The target was an FH2 domain-containing protein from Meloidogyne.

Target sequence: MSFEDEQLSNQLEGWNALPAETLSKIKVIKSDAALLPTQKQELINALIDGLPDKAIDMIPDPPEFNKIPKELKECFKQIFRRKEKFSFKCMKADEMIYTLPDDQKAIFTAFKNSIIVFMGYT

Starting minibinder sequence: MSLAEEILEELEEFLEENVTPEELKDRIFEFLSRVEDRFPERLEKKGRLSRNEQEFYELFKQLMYDKFLGAVRGDPRDRKKEEEYLKRFKKLV

Structure prediction before any mutation:
């Protein structure tokens, strides 16, 4: 396991729940210097959207989510379960976040940023 | 007329429309979808787009995202920011 793989695993340990084949393809995409960051994000998003199971549900909730109503967590996750462009998902997530109380905004913004980091550099 | 020039003309008309923030959100998704049909995105490899066309497309997506956030915040127009974007687009066509 490389130095960078170890650091990525520590920062994004919830994403290690993805199938090994999918993670391998994501690593190839992330290391491809010919791809723009937004191209990387959309390619990774397409891989995740193509999974037969609800891969995002296999990723642990952040600790801060234990204080969040279940319905609100599910609404946010449904945005990322849809089969659509990652940019559209991010726009819809930001729209939802804007409507929330300030303490909840911070929690969901942090979660969204973790998803964006996993999908590639921005 | 090039594809980027056609889209730039449509964008100038889009930015001048008087619409509510709610209408603007819907129109942004519609406009993005139309542009993506005309600027094919190759998810597994570089597309056939020239460097300028790729930069135009990335800049276009950036502007649409900024406009969407403005609409969400109830402040859908920022003339200075829009003019700055338009100058950048014109360098790419």
């Amino acid at each position: 396991m490389s130095f960078e793989d170890e650091q990525l695993s520590n920062q994004l340990e919830g994403w290690n729940a993805l199938p090994a084949e999918t993670l391998s393809k994501i690593k190839v995409i992330k290391s491809d210097a010919a791809l723009l960051p937004t191209q990387k994000q959309e390619l990774i998003n397409a891989l995740i959207d193509g999974l037969p199971d609800k891969a995002i549900d296999m990723i642990p909730d952040p600790p801060e989510f234990n204080k969040i109503p279940k319905e609100l967590k599910e609404c946010f996750k449904q945005i990322f379960r849809r089969k659509e462009k990652f940019s559209f998902k991010c726009m819809k997530a930001d729209e939802m976040i804007y409507t929330l109380p300030d303490d909840q905004k911070a929690i969901f913004t942090a979660f969204k940023n973790s998803i964006i980091v996993f999908m590639g550099y921005t | 007329m090039s594809l980027a020039e056609e889209i730039l003309e449509e964008l100038e008309e889009f930015l001048e429309e008087n619409v509510t923030p709610e209408e603007l959100k819907d129109r942004i998704f519609e406009f993005l979808s139309r542009v993506e049909d005309r600027f094919p995105e190759r998810l597994e490899k570089k597309g056939r787009l020239s460097r300028n066309e790729q930069e135009f497309y990335e800049l276009f997506k950036q502007l649409m995202y900024d406009k969407f956030l403005g609409a969400v915040r109830g402040d859908p127009r920022d003339r200075k920011k829009e003019e700055e974007y338009l100058k950048r687009f014109k360098k790419l066509v």

Nothing was measured at the bench; all structures and all effects on binding were computed predictions.

The first mutant was R42E/K61L. In the starting binder, R42 on helix 2 had no lasting contact with the target, and K61 on helix 3 only grazed target T38. The mutant came out ahead in the prediction and became the parent. Binder E42 still had no steady partner, whereas L61 rested against T38, and binder Y65 gained a hydrogen bond to the backbone of target C90. Leucine may have suited the threonine methyl group better than a charged lysine did, but neither edit could be credited alone.

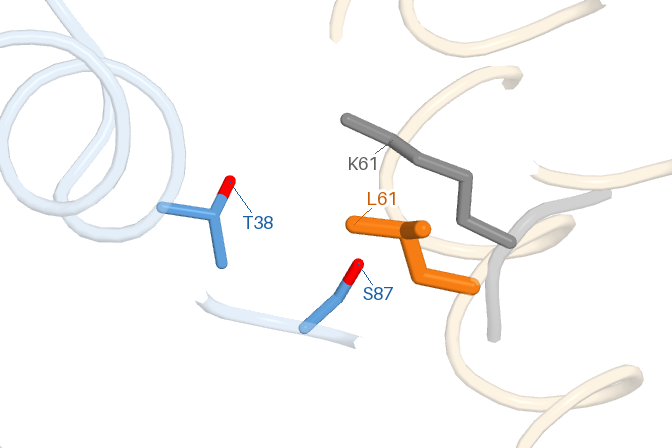
K61L beside target T38 and S87, with the old side chain in gray, the new one in orange and target residues in blue. These views use one predicted model apiece and draw its polar contacts as dashes; the discussion ignores those that don't recur across predictions.

R73Y replaced a helix 3 arginine that lay against target Y98. Predicted binding was weaker, and the parent was kept. The new tyrosine also lay against Y98, so the contacts did not explain the loss. Possibly a flexible, positively charged side chain suited that aromatic ring better than a second ring did.

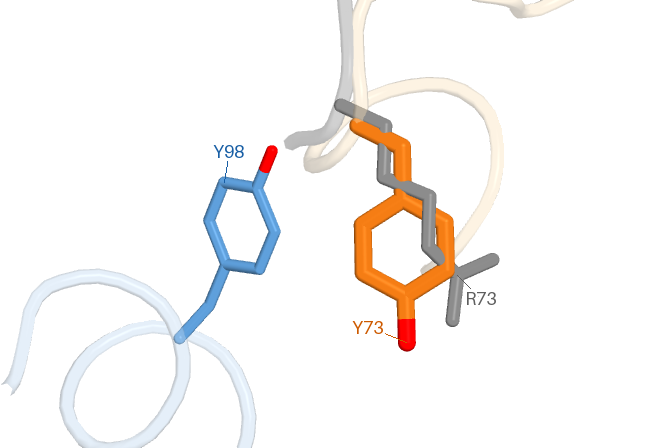
R73Y beside target Y98.

K25Q changed the helix 2 lysine that formed a salt bridge with target E95. This mutant was a far poorer predicted binder and was dropped. It could not be placed on the target with confidence. Glutamine can donate hydrogen bonds but is shorter and uncharged, which suggested that the charge pair helped to anchor the binder.

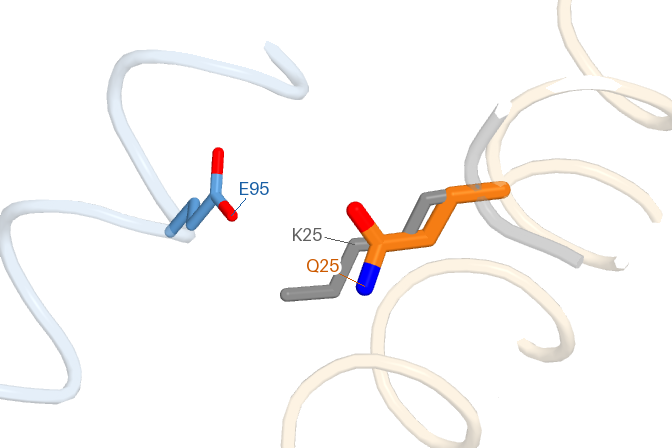
K25Q beside target E95.

F29L/V72A altered both contacting helices. Binder F29 touched target F88, M91 and K92, while binder V72 touched target E95 and Y98. The pair fell far behind the parent in the prediction. L29 reached only F88, and A72 only E95. Elsewhere, binder E36 gained a salt bridge to target K85 and binder L69 met target D94, but Y65 lost its hydrogen bond to the target backbone at C90. The smaller side chains probably left the target helix poorly covered, although their shares of the loss were unknown.

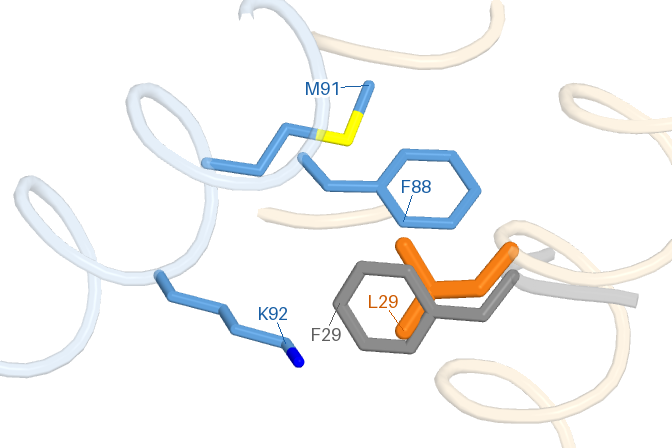
F29L among target F88, M91 and K92.

In K25Y/F68M, the edits fell on the lysine paired with target E95 and on a helix 3 phenylalanine that contacted target M91 and E95. The combination was predicted to be strongly deleterious, and no reliable binding arrangement emerged. Losing the positive charge might have been enough, as K25Q suggested, but this mutant could not separate that from losing the ring.

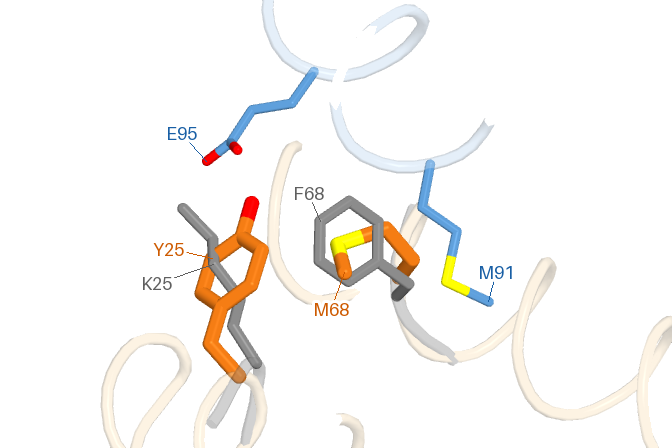
K25Y and F68M near target M91 and E95, with the mutant laid onto the parent's pose.

Y65F removed a hydroxyl group from helix 3. In the parent, Y65 sat against target C90, M91 and D94, and hydrogen-bonded to D94 and to the C90 backbone. Predicted binding became much weaker. The binder adopted a different pose, in which F65 met target I29, L43, A46 and L47. Because hydrogen bonds depend on direction, the hydroxyl probably helped to specify where the ring sat, something that nonpolar contact alone does less well.

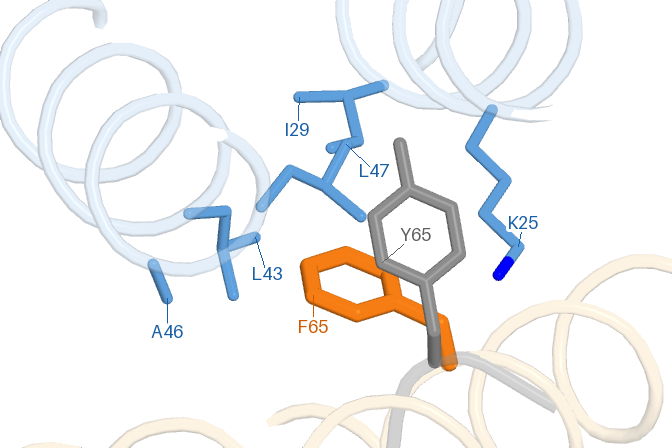
Y65F near target K25, I29, L43, A46 and L47, with the parent laid onto the mutant's pose.

F68A cut the binder side chain that lay over target M91 and E95 down to a methyl group. The mutant came out far behind in the prediction, and its position on the target was uncertain. Alanine presumably could not fill the space against the methionine and the nonpolar stem of the glutamate.

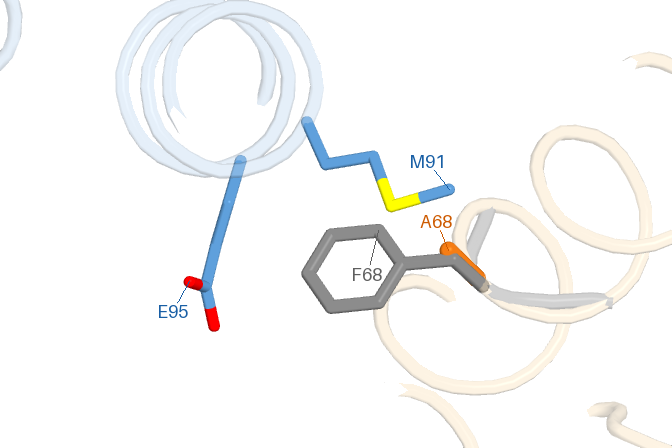
F68A near target M91 and E95, with the mutant laid onto the parent's pose.

L32F/R73H changed a helix 2 leucine touching target F88 and M91, along with the arginine beside target Y98. The pair was predicted to be roughly neutral and was not carried forward. F32 kept the leucine's partners and added target S87, and H73 stayed against Y98. Binder K25 gained packing against target E95, while binder E36 exchanged a hydrogen bond to S87 for a salt bridge to target K85. Both edits may have been tolerated, or one may have offset the other.

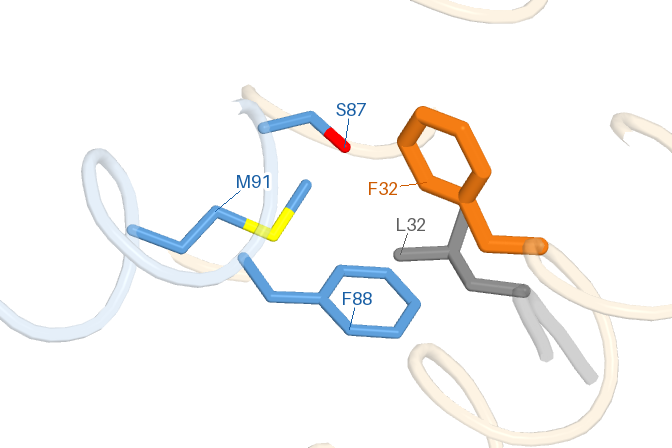
L32F among target S87, F88 and M91.

L61Q put a polar side chain in place of the binder leucine resting on target T38. Predicted binding was about the same, so the parent kept L61. Q61 formed a hydrogen bond to T38. Threonine offers both a methyl and a hydroxyl, and it apparently accepted either a nonpolar neighbor or a neutral polar one.

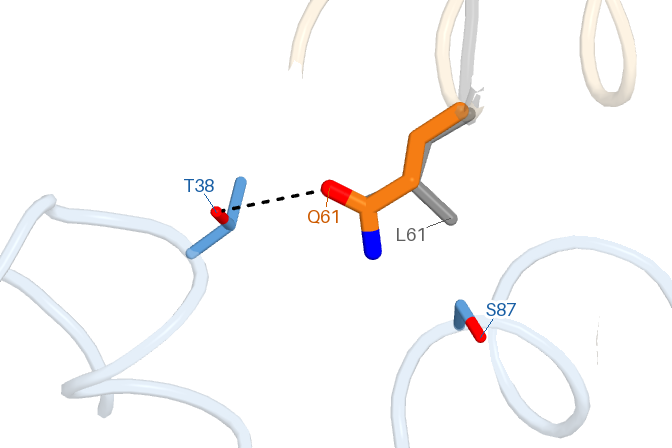
L61Q beside target T38 and S87.

Q54M edited a helix 3 glutamine in contact with L36, a loop residue of the target. The mutant came out level with the parent in the prediction and was set aside. Methionine touched the same leucine, so a more hydrophobic side chain seemed to add little here.

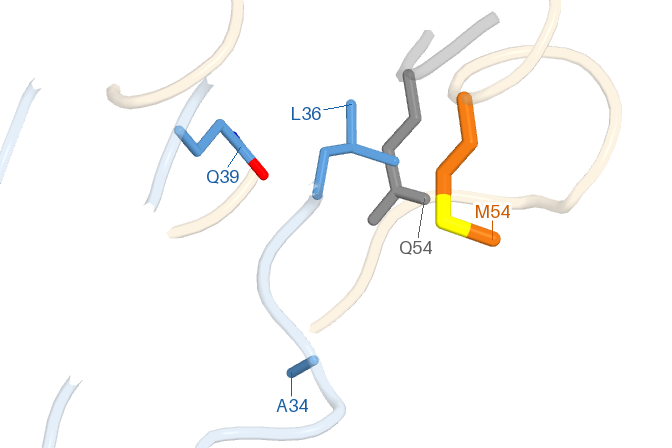
Q54M near target A34, L36 and Q39.

D37P replaced a helix 2 aspartate that formed a salt bridge with K85 in a target loop. The edit was predicted to be neutral, and the parent retained D37. Proline made no persistent contact with the target, and the neighboring binder E36 no longer leaned on K85. In this parent the salt bridge appeared dispensable, perhaps because water competes well for charged groups on a loop.

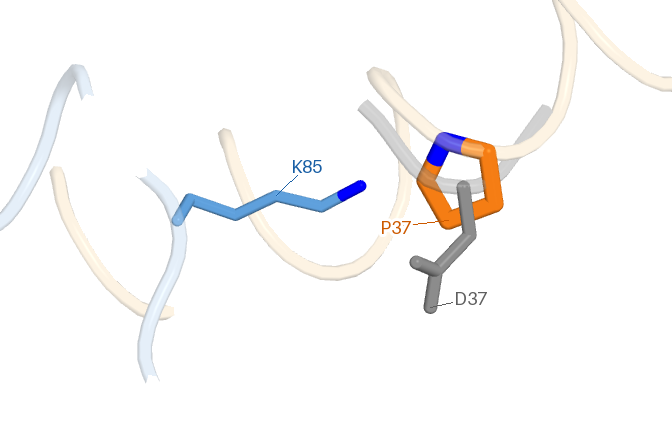
D37P beside target K85.

F68M, now by itself, exchanged the ring over target M91 and E95 for a flexible hydrophobic chain. The result was a much poorer predicted binder, with no trustworthy placement on the target. This edit was therefore sufficient for a large predicted loss even with binder K25 intact. Together with F68A, it suggested that position 68 needed the size or flat shape of phenylalanine as well as its hydrophobicity.

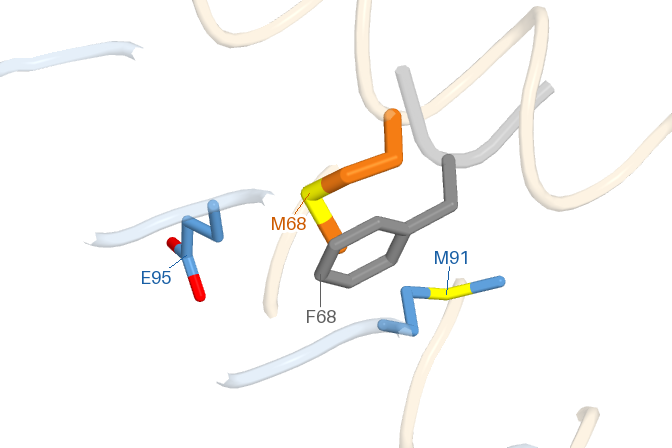
F68M near target M91 and E95.

L61K/Y65F restored the starting lysine where leucine had touched target T38, and removed the tyrosine hydroxyl that bonded to target C90 and D94. Predicted binding was far weaker than the parent's. The complex was too uncertain for new contacts to be assigned. Y65F alone had already been very costly, so it could account for this result, and lysine at 61 evidently did not rescue it.

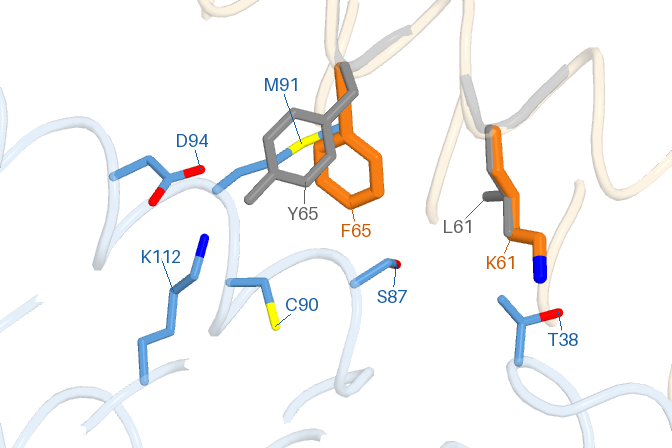
L61K and Y65F near target T38, S87, C90, M91, D94 and K112, with the mutant laid onto the parent's pose.

R48F/F68V combined an edit to a binder loop arginine, which had no regular target partner, with another replacement of the ring against target M91 and E95. In the prediction it trailed the parent by a wide margin, and no dependable pose was found. Valine is short and branched near the backbone, making it an unlikely substitute for phenylalanine. The earlier edits at 68 made it the likelier cause, although a contribution from R48F could not be excluded.

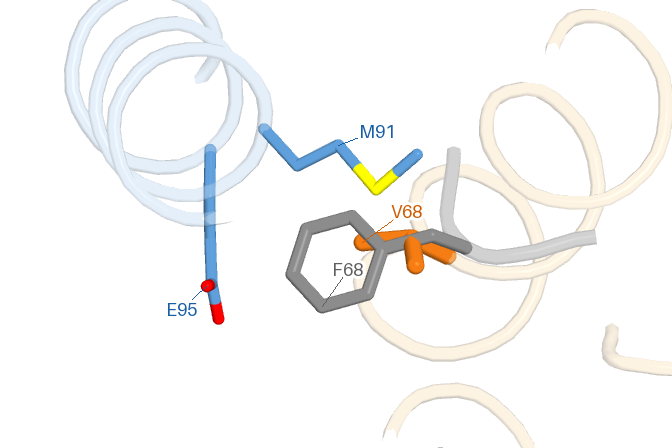
F68V near target M91 and E95.

Q54S shortened the binder glutamine next to target L36. Predicted binding hardly changed, and the parent stayed as it was. Even serine remained in contact with L36. Since glutamine, methionine and serine fared alike, this position seemed to demand little in size or polarity.

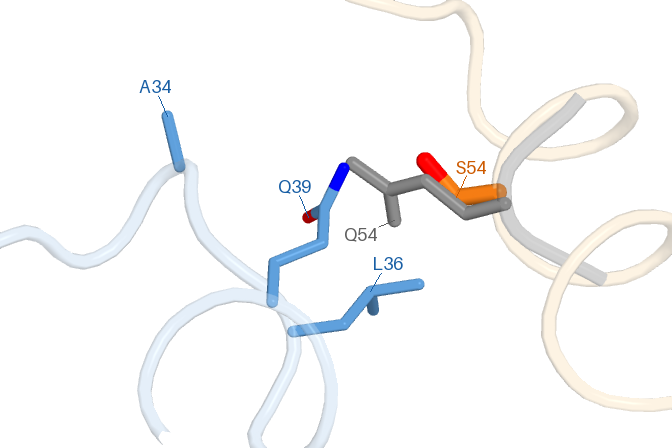
Q54S near target A34, L36 and Q39.

E36Q changed a helix 2 glutamate that leaned on target K85, hydrogen-bonded to target S87 and lay close to target E42. The mutant was a better predicted binder and became the parent, now carrying E36Q/R42E/K61L. Q36 preserved the contacts with K85 and S87 and added a hydrogen bond to target E42. The likely reason was that an amide of nearly the same shape removed the repulsion between two carboxylates and supplied a hydrogen bond donor in its place.

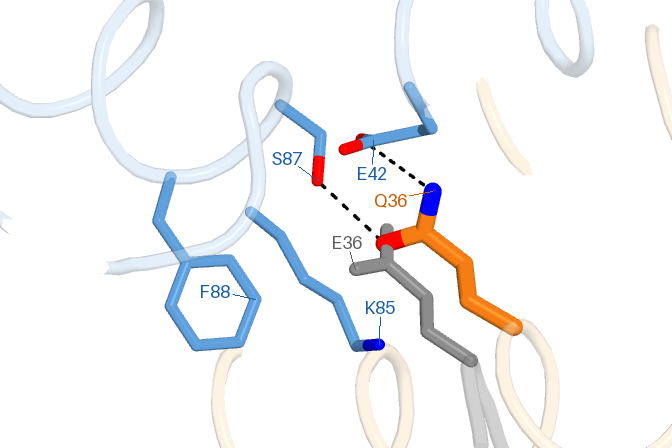
E36Q among target E42, K85, S87 and F88.

L32I/Y65R was made from this new parent, in which binder L32 touched target F88 and M91, and binder Y65 touched target C90 and M91. The mutant came out behind in the prediction and was discarded. I32 kept both partners, while R65 contacted only M91. Arginine may have fitted this patch less well than an aromatic ring, but the altered branching at 32 could also have mattered.

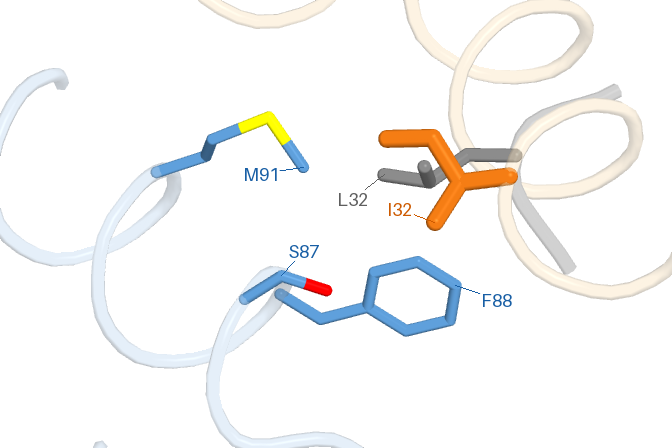
L32I among target S87, F88 and M91.

D37P was then made in the parent carrying Q36, where binder D37 still paired with target K85. This time it was predicted to be strongly deleterious. P37 again lacked a stable target contact, and Q36 lost its hydrogen bond to target E42. Proline has no backbone amide hydrogen and can distort a helix, so it may have displaced its neighbor. That would have cost little when the neighbor was a glutamate facing a like charge, and much more once it made a favorable bond.

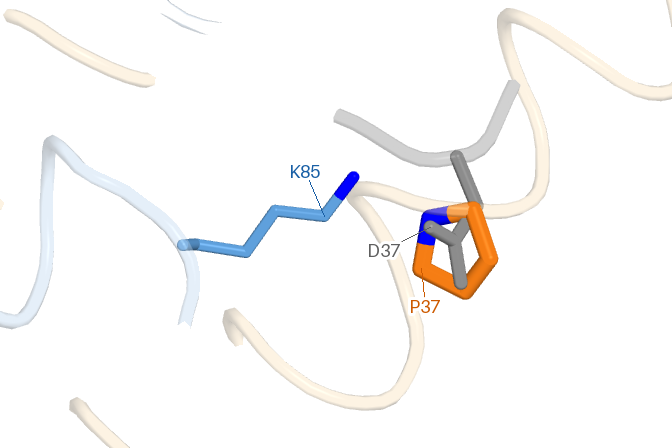
D37P beside target K85.

L69M replaced a helix 3 leucine that only just reached target D94. The edit was predicted to be beneficial and was carried forward. M69 settled against D94, while binder Y65 ceased to press on target C90. The longer, unbranched methionine probably reached a surface that leucine could not cover.

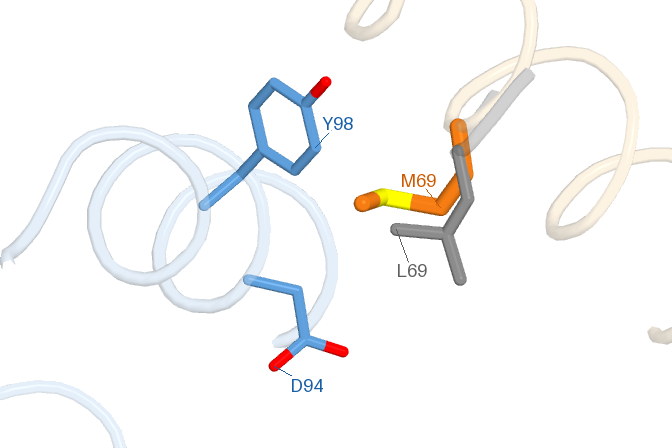
L69M near target D94 and Y98.

The best design overall was thus E36Q/R42E/K61L/L69M. It was a far better predicted binder than the starting design, and its interface was modelled with confidence.

Final minibinder sequence: MSLAEEILEELEEFLEENVTPEELKDRIFEFLSRVQDRFPEELEKKGRLSRNEQEFYELFLQLMYDKFMGAVRGDPRDRKKEEEYLKRFKKLV

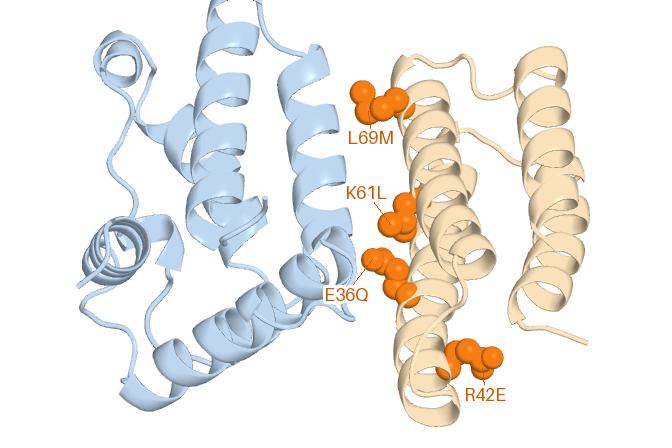
The whole final complex, with the target in pale blue, the binder in pale orange and the side chains that differ from the start as orange spheres.

For this target, the predictions favored broad nonpolar cover of the helix bearing F88, M91 and Y98, supplied by binder F29, L32, Y65, F68 and V72. Position 68 needed phenylalanine among the residues tried, and position 65 did best as tyrosine, which hydrogen-bonded to target D94 in the final design. A positive lysine at binder position 25, opposite target E95, appeared equally important. Around this core, the predictions preferred a neutral amide at 36 to bridge target E42 and S87, and a long, flexible methionine at 69 against target D94. Binder position 61 accepted leucine or glutamine beside target T38, and position 54 tolerated each side chain tried.

The predictions disfavored removing the binder's charge at 25, its hydroxyl at 65 or its ring at 68, as well as shrinking 29 and 72 together. They also argued against tyrosine at 73, a negative charge at 36 facing target E42, and proline at 37 once Q36 was in place.